The target is a DUF2442 domain-containing protein from a Verrucomicrobiota bacterium, and the sequence here may be just one domain of it. The binder, an antibody Fv, meets it at a site made of loops, strand residues and a little of a helix.

Target sequence: MKIVEVKVLPDFCLHLCFDNGTCGQLNLSSMTGQGVFSAWLESGVFSQVHISSDGGLQWPGELDLCPDALYLQMTGKTPSDLFPSLSTPLAHA

Starting design: VH: EVQLVESGGGLVQPGGSLRLSCSASGFNFNIYDMHWVRQVPGKGLVWISFTNHDGSSTAYADSVRGRFIISRDNAKNTLYLEMNNLRGEDTAVYYCARDNPAIYDWGQGTLVTVSS VL: DIQLTQSPDSLAVSLGERATINCKSSQSLLSSNKINNYLNWYQQRPGQPPRLLIHWADDRASGVPDRFSGSGFGTDFTLTITSLQAEDVAIYYCQQHKNNPLTFGQGTKLEIK

In silico complex, binder last:
Amino acid sequence: MKIVEVKVLPDFCLHLCFDNGTCGQLNLSSMTGQGVFSAWLESGVFSQVHISSDGGLQWPGELDLCPDALYLQMTGKTPSDLFPSLSTPLAHA
Amino acid sequence: EVQLVESGGGLVQPGGSLRLSCSASGFNFNIYDMHWVRQVPGKGLVWISFTNHDGSSTAYADSVRGRFIISRDNAKNTLYLEMNNLRGEDTAVYYCARDNPAIYDWGQGTLVTVSS
Amino acid sequence: DIQLTQSPDSLAVSLGERATINCKSSQSLLSSNKINNYLNWYQQRPGQPPRLLIHWADDRASGVPDRFSGSGFGTDFTLTITSLQAEDVAIYYCQQHKNNPLTFGQGTKLEIK
Repeated sequence: MKIVEVKVLPDFCLHLCFDNGTCGQLNLSSMTGQGVFSAWLESGVFSQVHISSDGGLQWPGELDLCPDALYLQMTGKTPSDLFPSLSTPLAHA
Repeated sequence: EVQLVESGGGLVQPGGSLRLSCSASGFNFNIYDMHWVRQVPGKGLVWISFTNHDGSSTAYADSVRGRFIISRDNAKNTLYLEMNNLRGEDTAVYYCARDNPAIYDWGQGTLVTVSS
Repeated sequence: DIQLTQSPDSLAVSLGERATINCKSSQSLLSSNKINNYLNWYQQRPGQPPRLLIHWADDRASGVPDRFSGSGFGTDFTLTITSLQAEDVAIYYCQQHKNNPLTFGQGTKLEIK
């Protein structure tokens, strides 16, 4: 999966569209301020998100999020729904 | 619901001081940057000051730099503006506003009048 | 500092008609990744605080009717109000949030003709 569109929304949310035509909103507020995601509290940092060359999301300071993980979080699907041959689920919250 | 309530406005003499408060509720105050914006009655909006989420970074318009001090108390969900050496041109309605990620939520404003 | 100039300073438009307000920036408001323009529009009805209408030049804020739309790029931006209603009588401000100090346009007063 690759992200093809990103827009910043209020309350640490994003609007995302993927290369399969799926679009939706993703709420990242629960991660904000935790560990490496404390970087999002710095003024203007969250809004500087962009699509990386791998089709994921990238912020200043080498903070990256995997597009497959974001797709699963946004859609509520499981790794088995996306990758039928998986023997273990991806580590997602 | 998000609420921002300013207080502490009033009449003050030139050269005087005043402290404005903004009480925040309905959201996690500790993770948002905050602003003060003022408006002279009958005139346009003028940005005055900014503080980041933990108060470690601030910015000021040139017209108030060195006279006004923005601060926040995250334990009390309160934003402050300490105004010193007030001048007639500081007469305005002062708005507290939340950045999310634009100046999004505004209070009702509090009037400061500087006159002799 | 980035200066914003609105035109016109005032306009009168009949109920149900279209109003167009322009904002010109002294510097490009385009983000470094060239995706977003740091330009907002606010409505201030008489006796009320400002209300955000549009952010990033063209995204309506929550609860804003779809008769409000924003467009533009770089230095030239437009707020359009279709099907004008009585509650749209207000002063409209553009505002840039690319650089400190944040700055507002001088405002445009909209009245019913």

HC and LC mark residues of the binder's heavy and light chains, numbered sequentially along each chain. At the start, the HC loops touch target Pro10, Asp11, Phe12, Leu41 and Ser43, while the LC reaches target Lys7. All structures and outcomes here come from computed predictions, not from measurements. Each trial is compared with the baseline, the best design up to that point.

## Trial 1

Q: LC serine 31 goes to asparagine in CDR-L1, and LC asparagine 99 to glycine in CDR-L3. Neither old residue keeps contact with the target. What happens?

A: The variant ranks better and becomes the baseline. Neither new residue holds a contact either, so the contacts do not explain the gain.

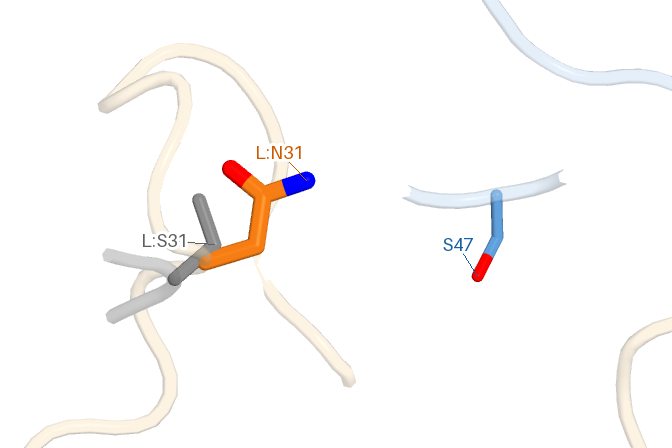
LC serine 31 to asparagine near target Ser47, with the old side chain gray, the new one orange and the target blue. Only one of the repeated predictions is pictured each time, with dashes for its possible hydrogen bonds; only those that persist from model to model count as bonds in the text.

## Trial 2

Q: HC aspartate 33 goes to serine, LC aspartate 58 to serine, and LC asparagine 100 to leucine. The first hydrogen-bonds to target Ser43, the second forms a salt bridge with target Lys7, and the third has no lasting contact. How does this rank?

A: It ranks far worse, and the baseline stays. HC Ser33 only grazes target Ser43, and neither new LC residue engages. HC Phe50 and Asn52 pick up target Ser43 and Glu42, but losing the salt bridge may outweigh that.

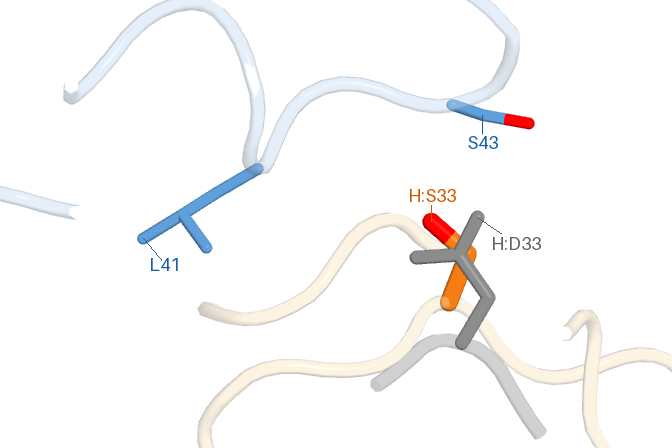
HC aspartate 33 to serine, with target Leu41 and Ser43.

## Trial 3

Q: The swaps are HC tyrosine 32 to tryptophan, HC aspartate 33 to leucine, and HC asparagine 100 to arginine. The tyrosine and asparagine hydrogen-bond to target Asp11, and the aspartate to target Ser43. What is predicted?

A: The variant comes out far behind and is dropped. It has no reliable modelled placement. Arginine could in principle pair with target Asp11, but bulkier side chains may disrupt the close hydrogen bonds there.

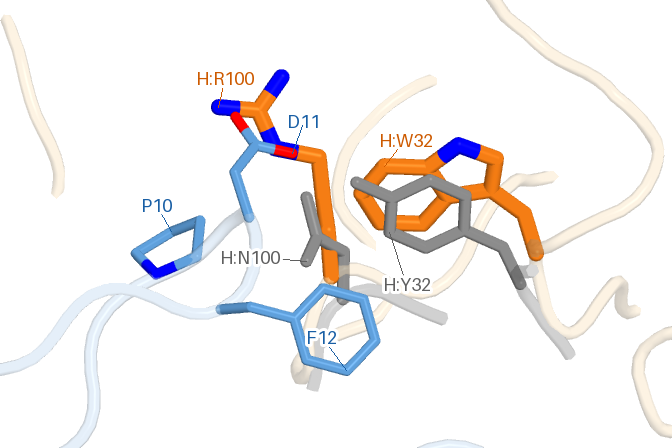
HC asparagine 100 to arginine and tyrosine 32 to tryptophan, overlaid on the baseline pose with target Pro10, Asp11 and Phe12.

## Trial 4

Q: HC aspartate 33 goes to serine, HC serine 57 to lysine, and HC aspartate 99 to glutamate, one in each heavy CDR. Only the first has a steady contact, its hydrogen bond to target Ser43. What follows?

A: The variant is predicted to bind far more tightly, and all three swaps carry forward. HC Ser33 rests against target Ser43, and HC Lys57 forms a salt bridge with target Glu42. HC Glu99 hydrogen-bonds to target Ser43 and the Gly44 backbone.

Elsewhere, HC Asn52 gains a hydrogen bond to target Glu42, while HC Arg98 loses its salt bridge to target Asp11. Glutamate's extra carbon probably lets it reach this loop, with the small serine leaving room, though no swap is tested alone.

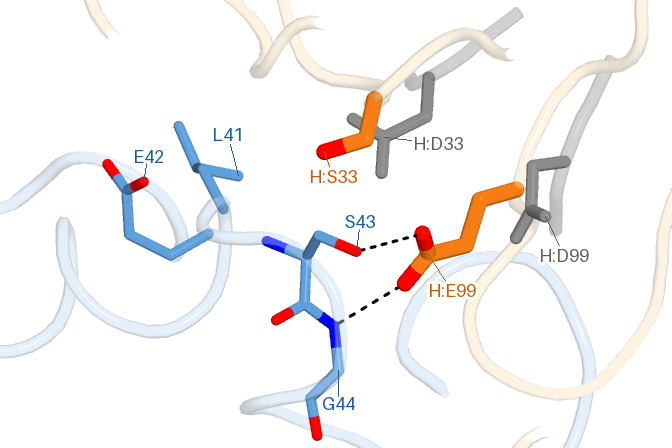
HC aspartate 33 to serine and aspartate 99 to glutamate, with target Glu42, Ser43 and Gly44.

## Trial 5

Q: HC proline 101 goes to alanine, and LC asparagine 36 to isoleucine. The proline lies against target Phe12 and Phe46, and the asparagine hydrogen-bonds to the backbone of target Val6. What is the effect?

A: The pair is predicted to be about neutral and is not kept. Both new residues make only glancing contact, and LC Trp56 loses its bond to the target Val8 backbone. A new hydrogen bond from LC Asn100 to target Ser43 may compensate.

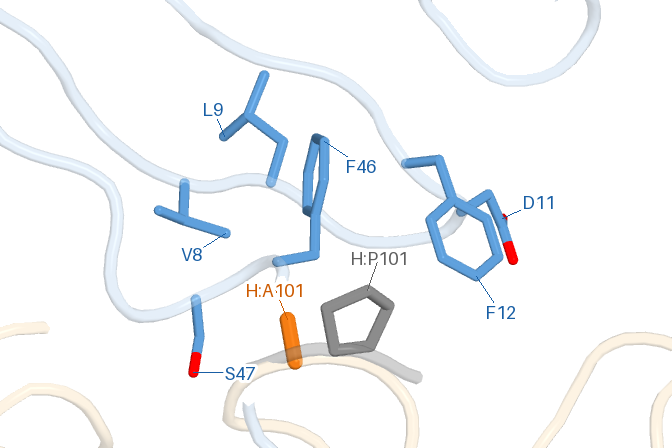
HC proline 101 to alanine, with target Val8, Leu9, Phe12, Phe46 and Ser47.

## Trial 6

Q: HC lysine 57 goes to aspartate, and HC alanine 102 to proline. The lysine is salt-bridged to target Glu42, and the alanine touches target Val8. Where does this land?

A: It comes out ahead in the prediction and becomes the baseline. HC Pro102 nestles against target Leu9 and Pro10, HC Arg98 regains target Asp11, and HC Pro101 shifts to target Ser47. HC Asp57 puts a like charge near target Glu42, which is normally unfavorable. The rigid proline may shape CDR-H3 well enough to cover that cost.

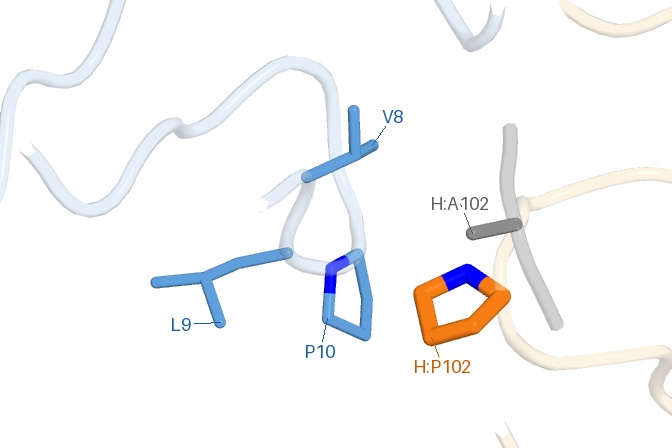
HC alanine 102 to proline, with target Val8, Leu9 and Pro10.

## Trial 7

Q: The swaps are HC asparagine 100 to tyrosine and LC serine 32 to aspartate. The asparagine hydrogen-bonds to both the side chain and backbone of target Asp11, and the serine touches target His50. How does the design fare?

A: It ranks far worse and is set aside. Its docking is too uncertain to give contacts. A large aromatic ring probably cannot reproduce asparagine's compact hydrogen bonding, though the LC swap may contribute.

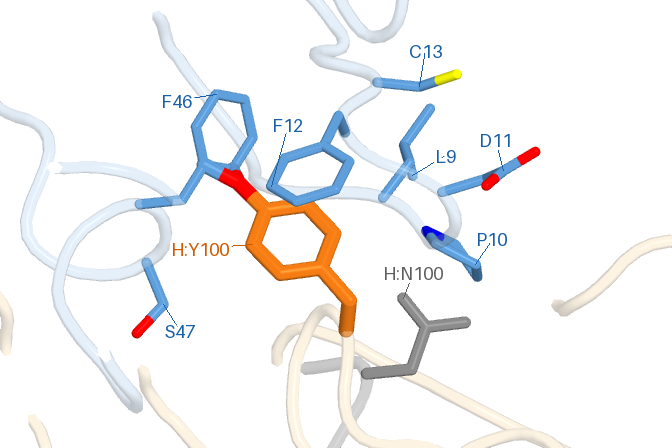
HC asparagine 100 to tyrosine, with target Pro10, Asp11 and Phe12.

## Trial 8

Q: HC phenylalanine 50 goes to arginine, and LC serine 32 to aspartate. The old residues sit against target Ser43 and His50, respectively. What is expected?

A: The swaps are expected to reduce affinity, so the baseline holds. HC Arg50 still meets target Ser43, but LC Asp32 hardly reaches target His50, and the salt bridge from HC Arg98 to target Asp11 disappears. Either new charge may be costly to bury without a partner.

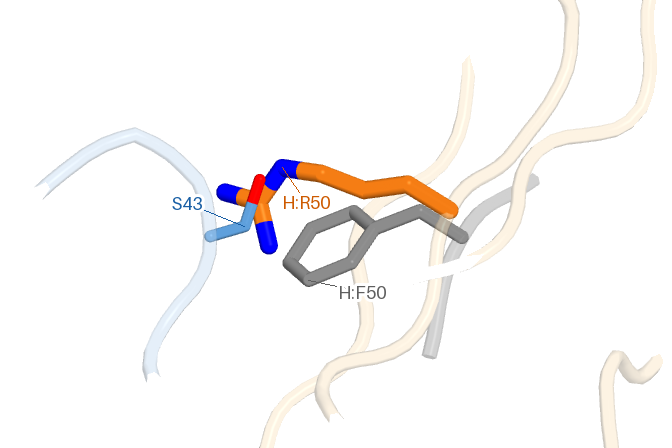
HC phenylalanine 50 to arginine, with target Ser43.

## Trial 9

Q: HC serine 33 goes to aspartate, LC asparagine 37 to tyrosine, and LC asparagine 100 to leucine. The serine touches target Ser43, LC Asn100 now hydrogen-bonds to it, and LC Asn37 has no regular partner. What results?

A: The variant is predicted to bind far more weakly and is discarded, with no dependable arrangement of the complex. Aspartate was tolerated at HC 33 initially, but it might now repel HC Glu99. Leucine also lacks a hydrogen-bonding side chain.

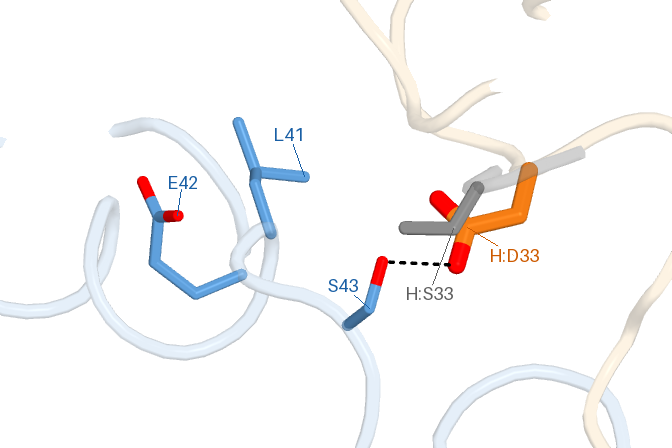
HC serine 33 to aspartate, with target Leu41, Glu42 and Ser43.

## Trial 10

Q: The swaps are HC histidine 53 to glutamate, HC proline 101 to asparagine, and HC isoleucine 103 to arginine. The old residues lean on target Leu41, Ser47 and Pro10, in that order. How does this compare?

A: It falls far behind in the prediction and is not kept. The model cannot settle how it docks. Charged groups plausibly suit the nonpolar target Leu41 and Pro10 poorly.

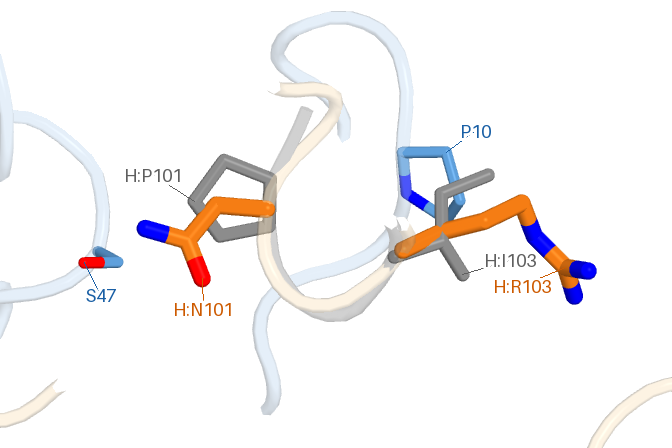
HC proline 101 to asparagine and isoleucine 103 to arginine, overlaid on the baseline pose with target Pro10 and Ser47.

## Trial 11

Q: HC asparagine 52 goes to serine, and LC tyrosine 38 to histidine. The asparagine hydrogen-bonds to target Glu42, and the tyrosine to the backbone of target Ser47. What happens?

A: The pair is predicted to be strongly deleterious, and the baseline remains. Both replacements merely brush their partners, and HC Pro102 and Ile103 come off target Pro10. Although still polar, the new side chains seem too short to keep the bonds.

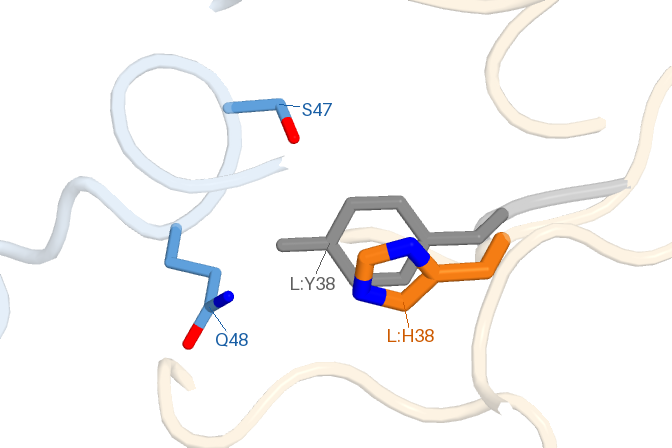
LC tyrosine 38 to histidine, with target Ser47 and Gln48.

## Trial 12

Q: In CDR-H1, HC tyrosine 32 goes to leucine and HC serine 33 to arginine. The tyrosine hydrogen-bonds to target Asp11 and lies against target Phe12, while the serine touches target Ser43. What is the outcome?

A: The variant ranks far worse and is dropped, leaving no trustworthy structure to inspect. Leucine lacks tyrosine's hydroxyl, and arginine may crowd the target Ser43 loop.

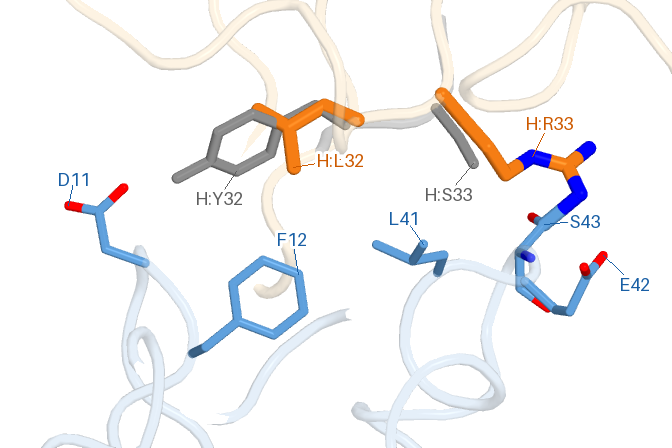
HC serine 33 to arginine and tyrosine 32 to leucine, with target Asp11, Phe12 and Ser43.

## Trial 13

Q: Now HC tyrosine 32 goes to histidine and HC serine 33 to methionine, starting from the same contacts with target Asp11, Phe12 and Ser43. How does this pair do?

A: It is expected to reduce affinity greatly and is not adopted. The placement is again uncertain. Histidine may fall short of target Asp11, and methionine may need more room than serine's position offers.

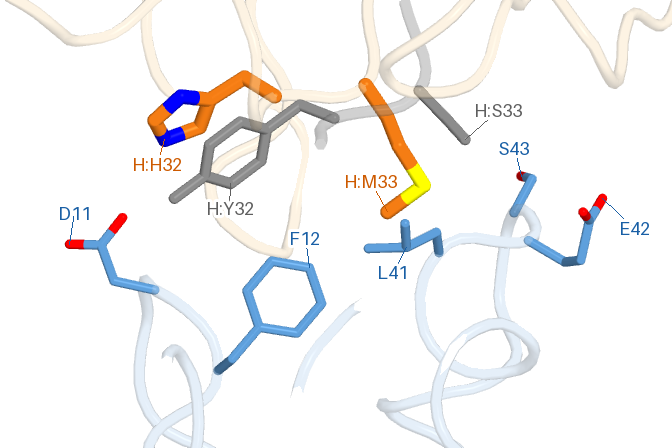
HC serine 33 to methionine and tyrosine 32 to histidine, overlaid on the baseline pose with target Asp11, Phe12 and Ser43.

## Trial 14

Q: HC serine 33 goes to leucine, HC histidine 53 to methionine, and LC tyrosine 38 to serine. The old residues contact target Ser43, Leu41 and Ser47, respectively. What is predicted?

A: Far weaker binding is predicted, so the baseline stands. No clear binding mode emerges. Crowding at HC 33 and loss of the tyrosine's backbone hydrogen bond are plausible causes, but the three effects cannot be separated.

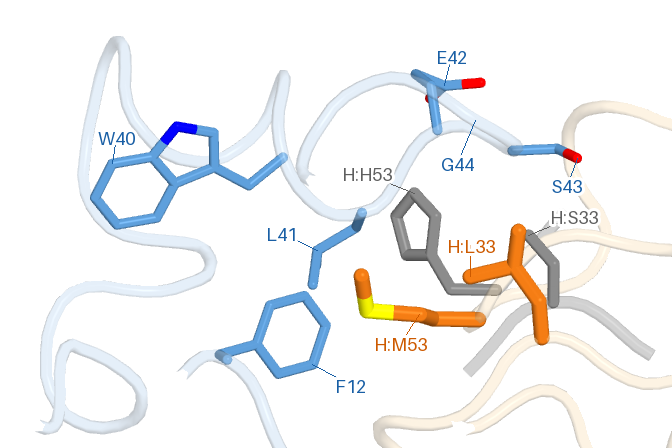
HC serine 33 to leucine and histidine 53 to methionine, overlaid on the baseline pose with target Leu41, Glu42 and Ser43.

## Trial 15

Q: The swaps are HC glutamate 99 to glutamine and LC tyrosine 38 to tryptophan. The glutamate hydrogen-bonds to target Ser43 and Gly44, and the tyrosine to target Ser47. Where does this rank?

A: It ranks far worse and is set aside, with no credible model of the complex. Glutamine trades an acceptor oxygen for a donor group, and tryptophan has no hydroxyl, so either could break a hydrogen bond despite resembling the original.

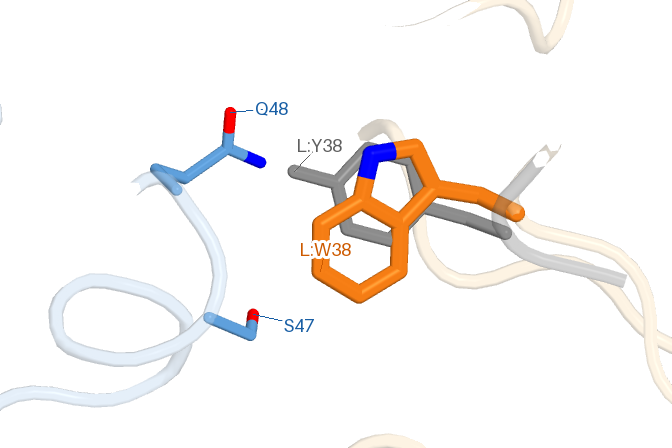
LC tyrosine 38 to tryptophan, overlaid on the baseline pose with target Ser47 and Gln48.

## Trial 16

Q: HC isoleucine 31 goes to methionine, HC asparagine 52 to serine, and LC asparagine 33 to valine. The isoleucine touches target Phe12 and Leu41. The asparagines hydrogen-bond to target Glu42 and the target Ile51 backbone, respectively. What follows?

A: The variant comes out behind in the prediction and is not kept. HC Met31 adds contact with target Thr32, but HC Ser52 scarcely meets target Glu42, and LC Val33 touches only target His50. The lost hydrogen bonds probably outweigh the extra packing.

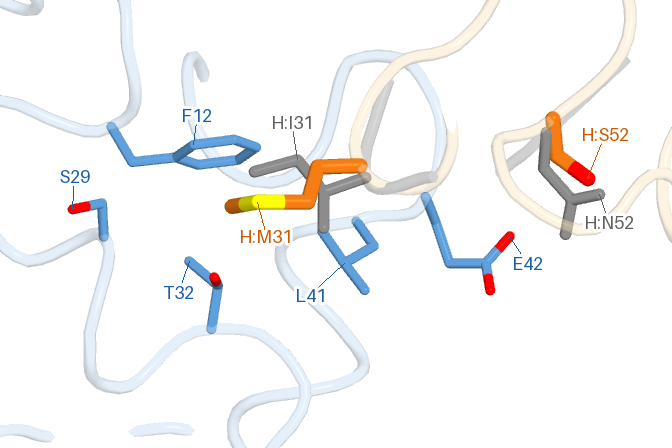
HC isoleucine 31 to methionine and asparagine 52 to serine, with target Phe12, Thr32, Leu41 and Glu42.

## The best design

The best design comes from trial 6 and ranks far better than the start, with a confidently predicted interface. It differs from the start at HC Ser33, Asp57, Glu99 and Pro102, and at LC Asn31 and Gly99.

Final design: VH: EVQLVESGGGLVQPGGSLRLSCSASGFNFNIYSMHWVRQVPGKGLVWISFTNHDGSDTAYADSVRGRFIISRDNAKNTLYLEMNNLRGEDTAVYYCARENPPIYDWGQGTLVTVSS VL: DIQLTQSPDSLAVSLGERATINCKSSQSLLNSNKINNYLNWYQQRPGQPPRLLIHWADDRASGVPDRFSGSGFGTDFTLTITSLQAEDVAIYYCQQHKGNPLTFGQGTKLEIK

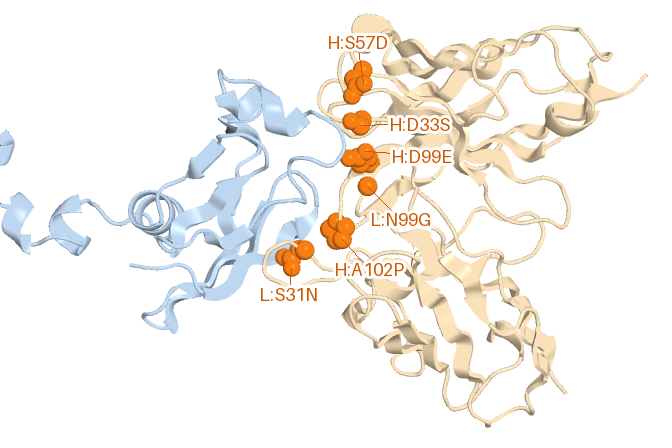
The final complex, with the target pale blue, the binder pale orange and side chains that differ from the start as orange spheres.

## What this target wants

Every trial combines swaps, so preferences at single positions are inferences. The predictions favor hydrogen bonds of suitable reach on two target loops. Target Asp11 takes HC Tyr32 and Asn100, plus a salt bridge from HC Arg98. Target Glu42 to Gly44 takes amides at HC 52 and LC 100, and glutamate at HC 99 paired with a small serine at HC 33.

Around these bonds, the predictions favor uncharged packing: HC Pro102 and Ile103 on target Pro10, HC Ile31 and Tyr32 on target Phe12, and HC His53 on target Leu41. LC Tyr38 and Asn33 extend the interface by hydrogen-bonding to the target backbone at Ser47 and Ile51.

The predictions disfavor designs with bulky residues at HC 33 or HC 100, a shorter side chain at HC 52, replacements for HC Tyr32 or LC Tyr38, or new charges against the target's nonpolar patches.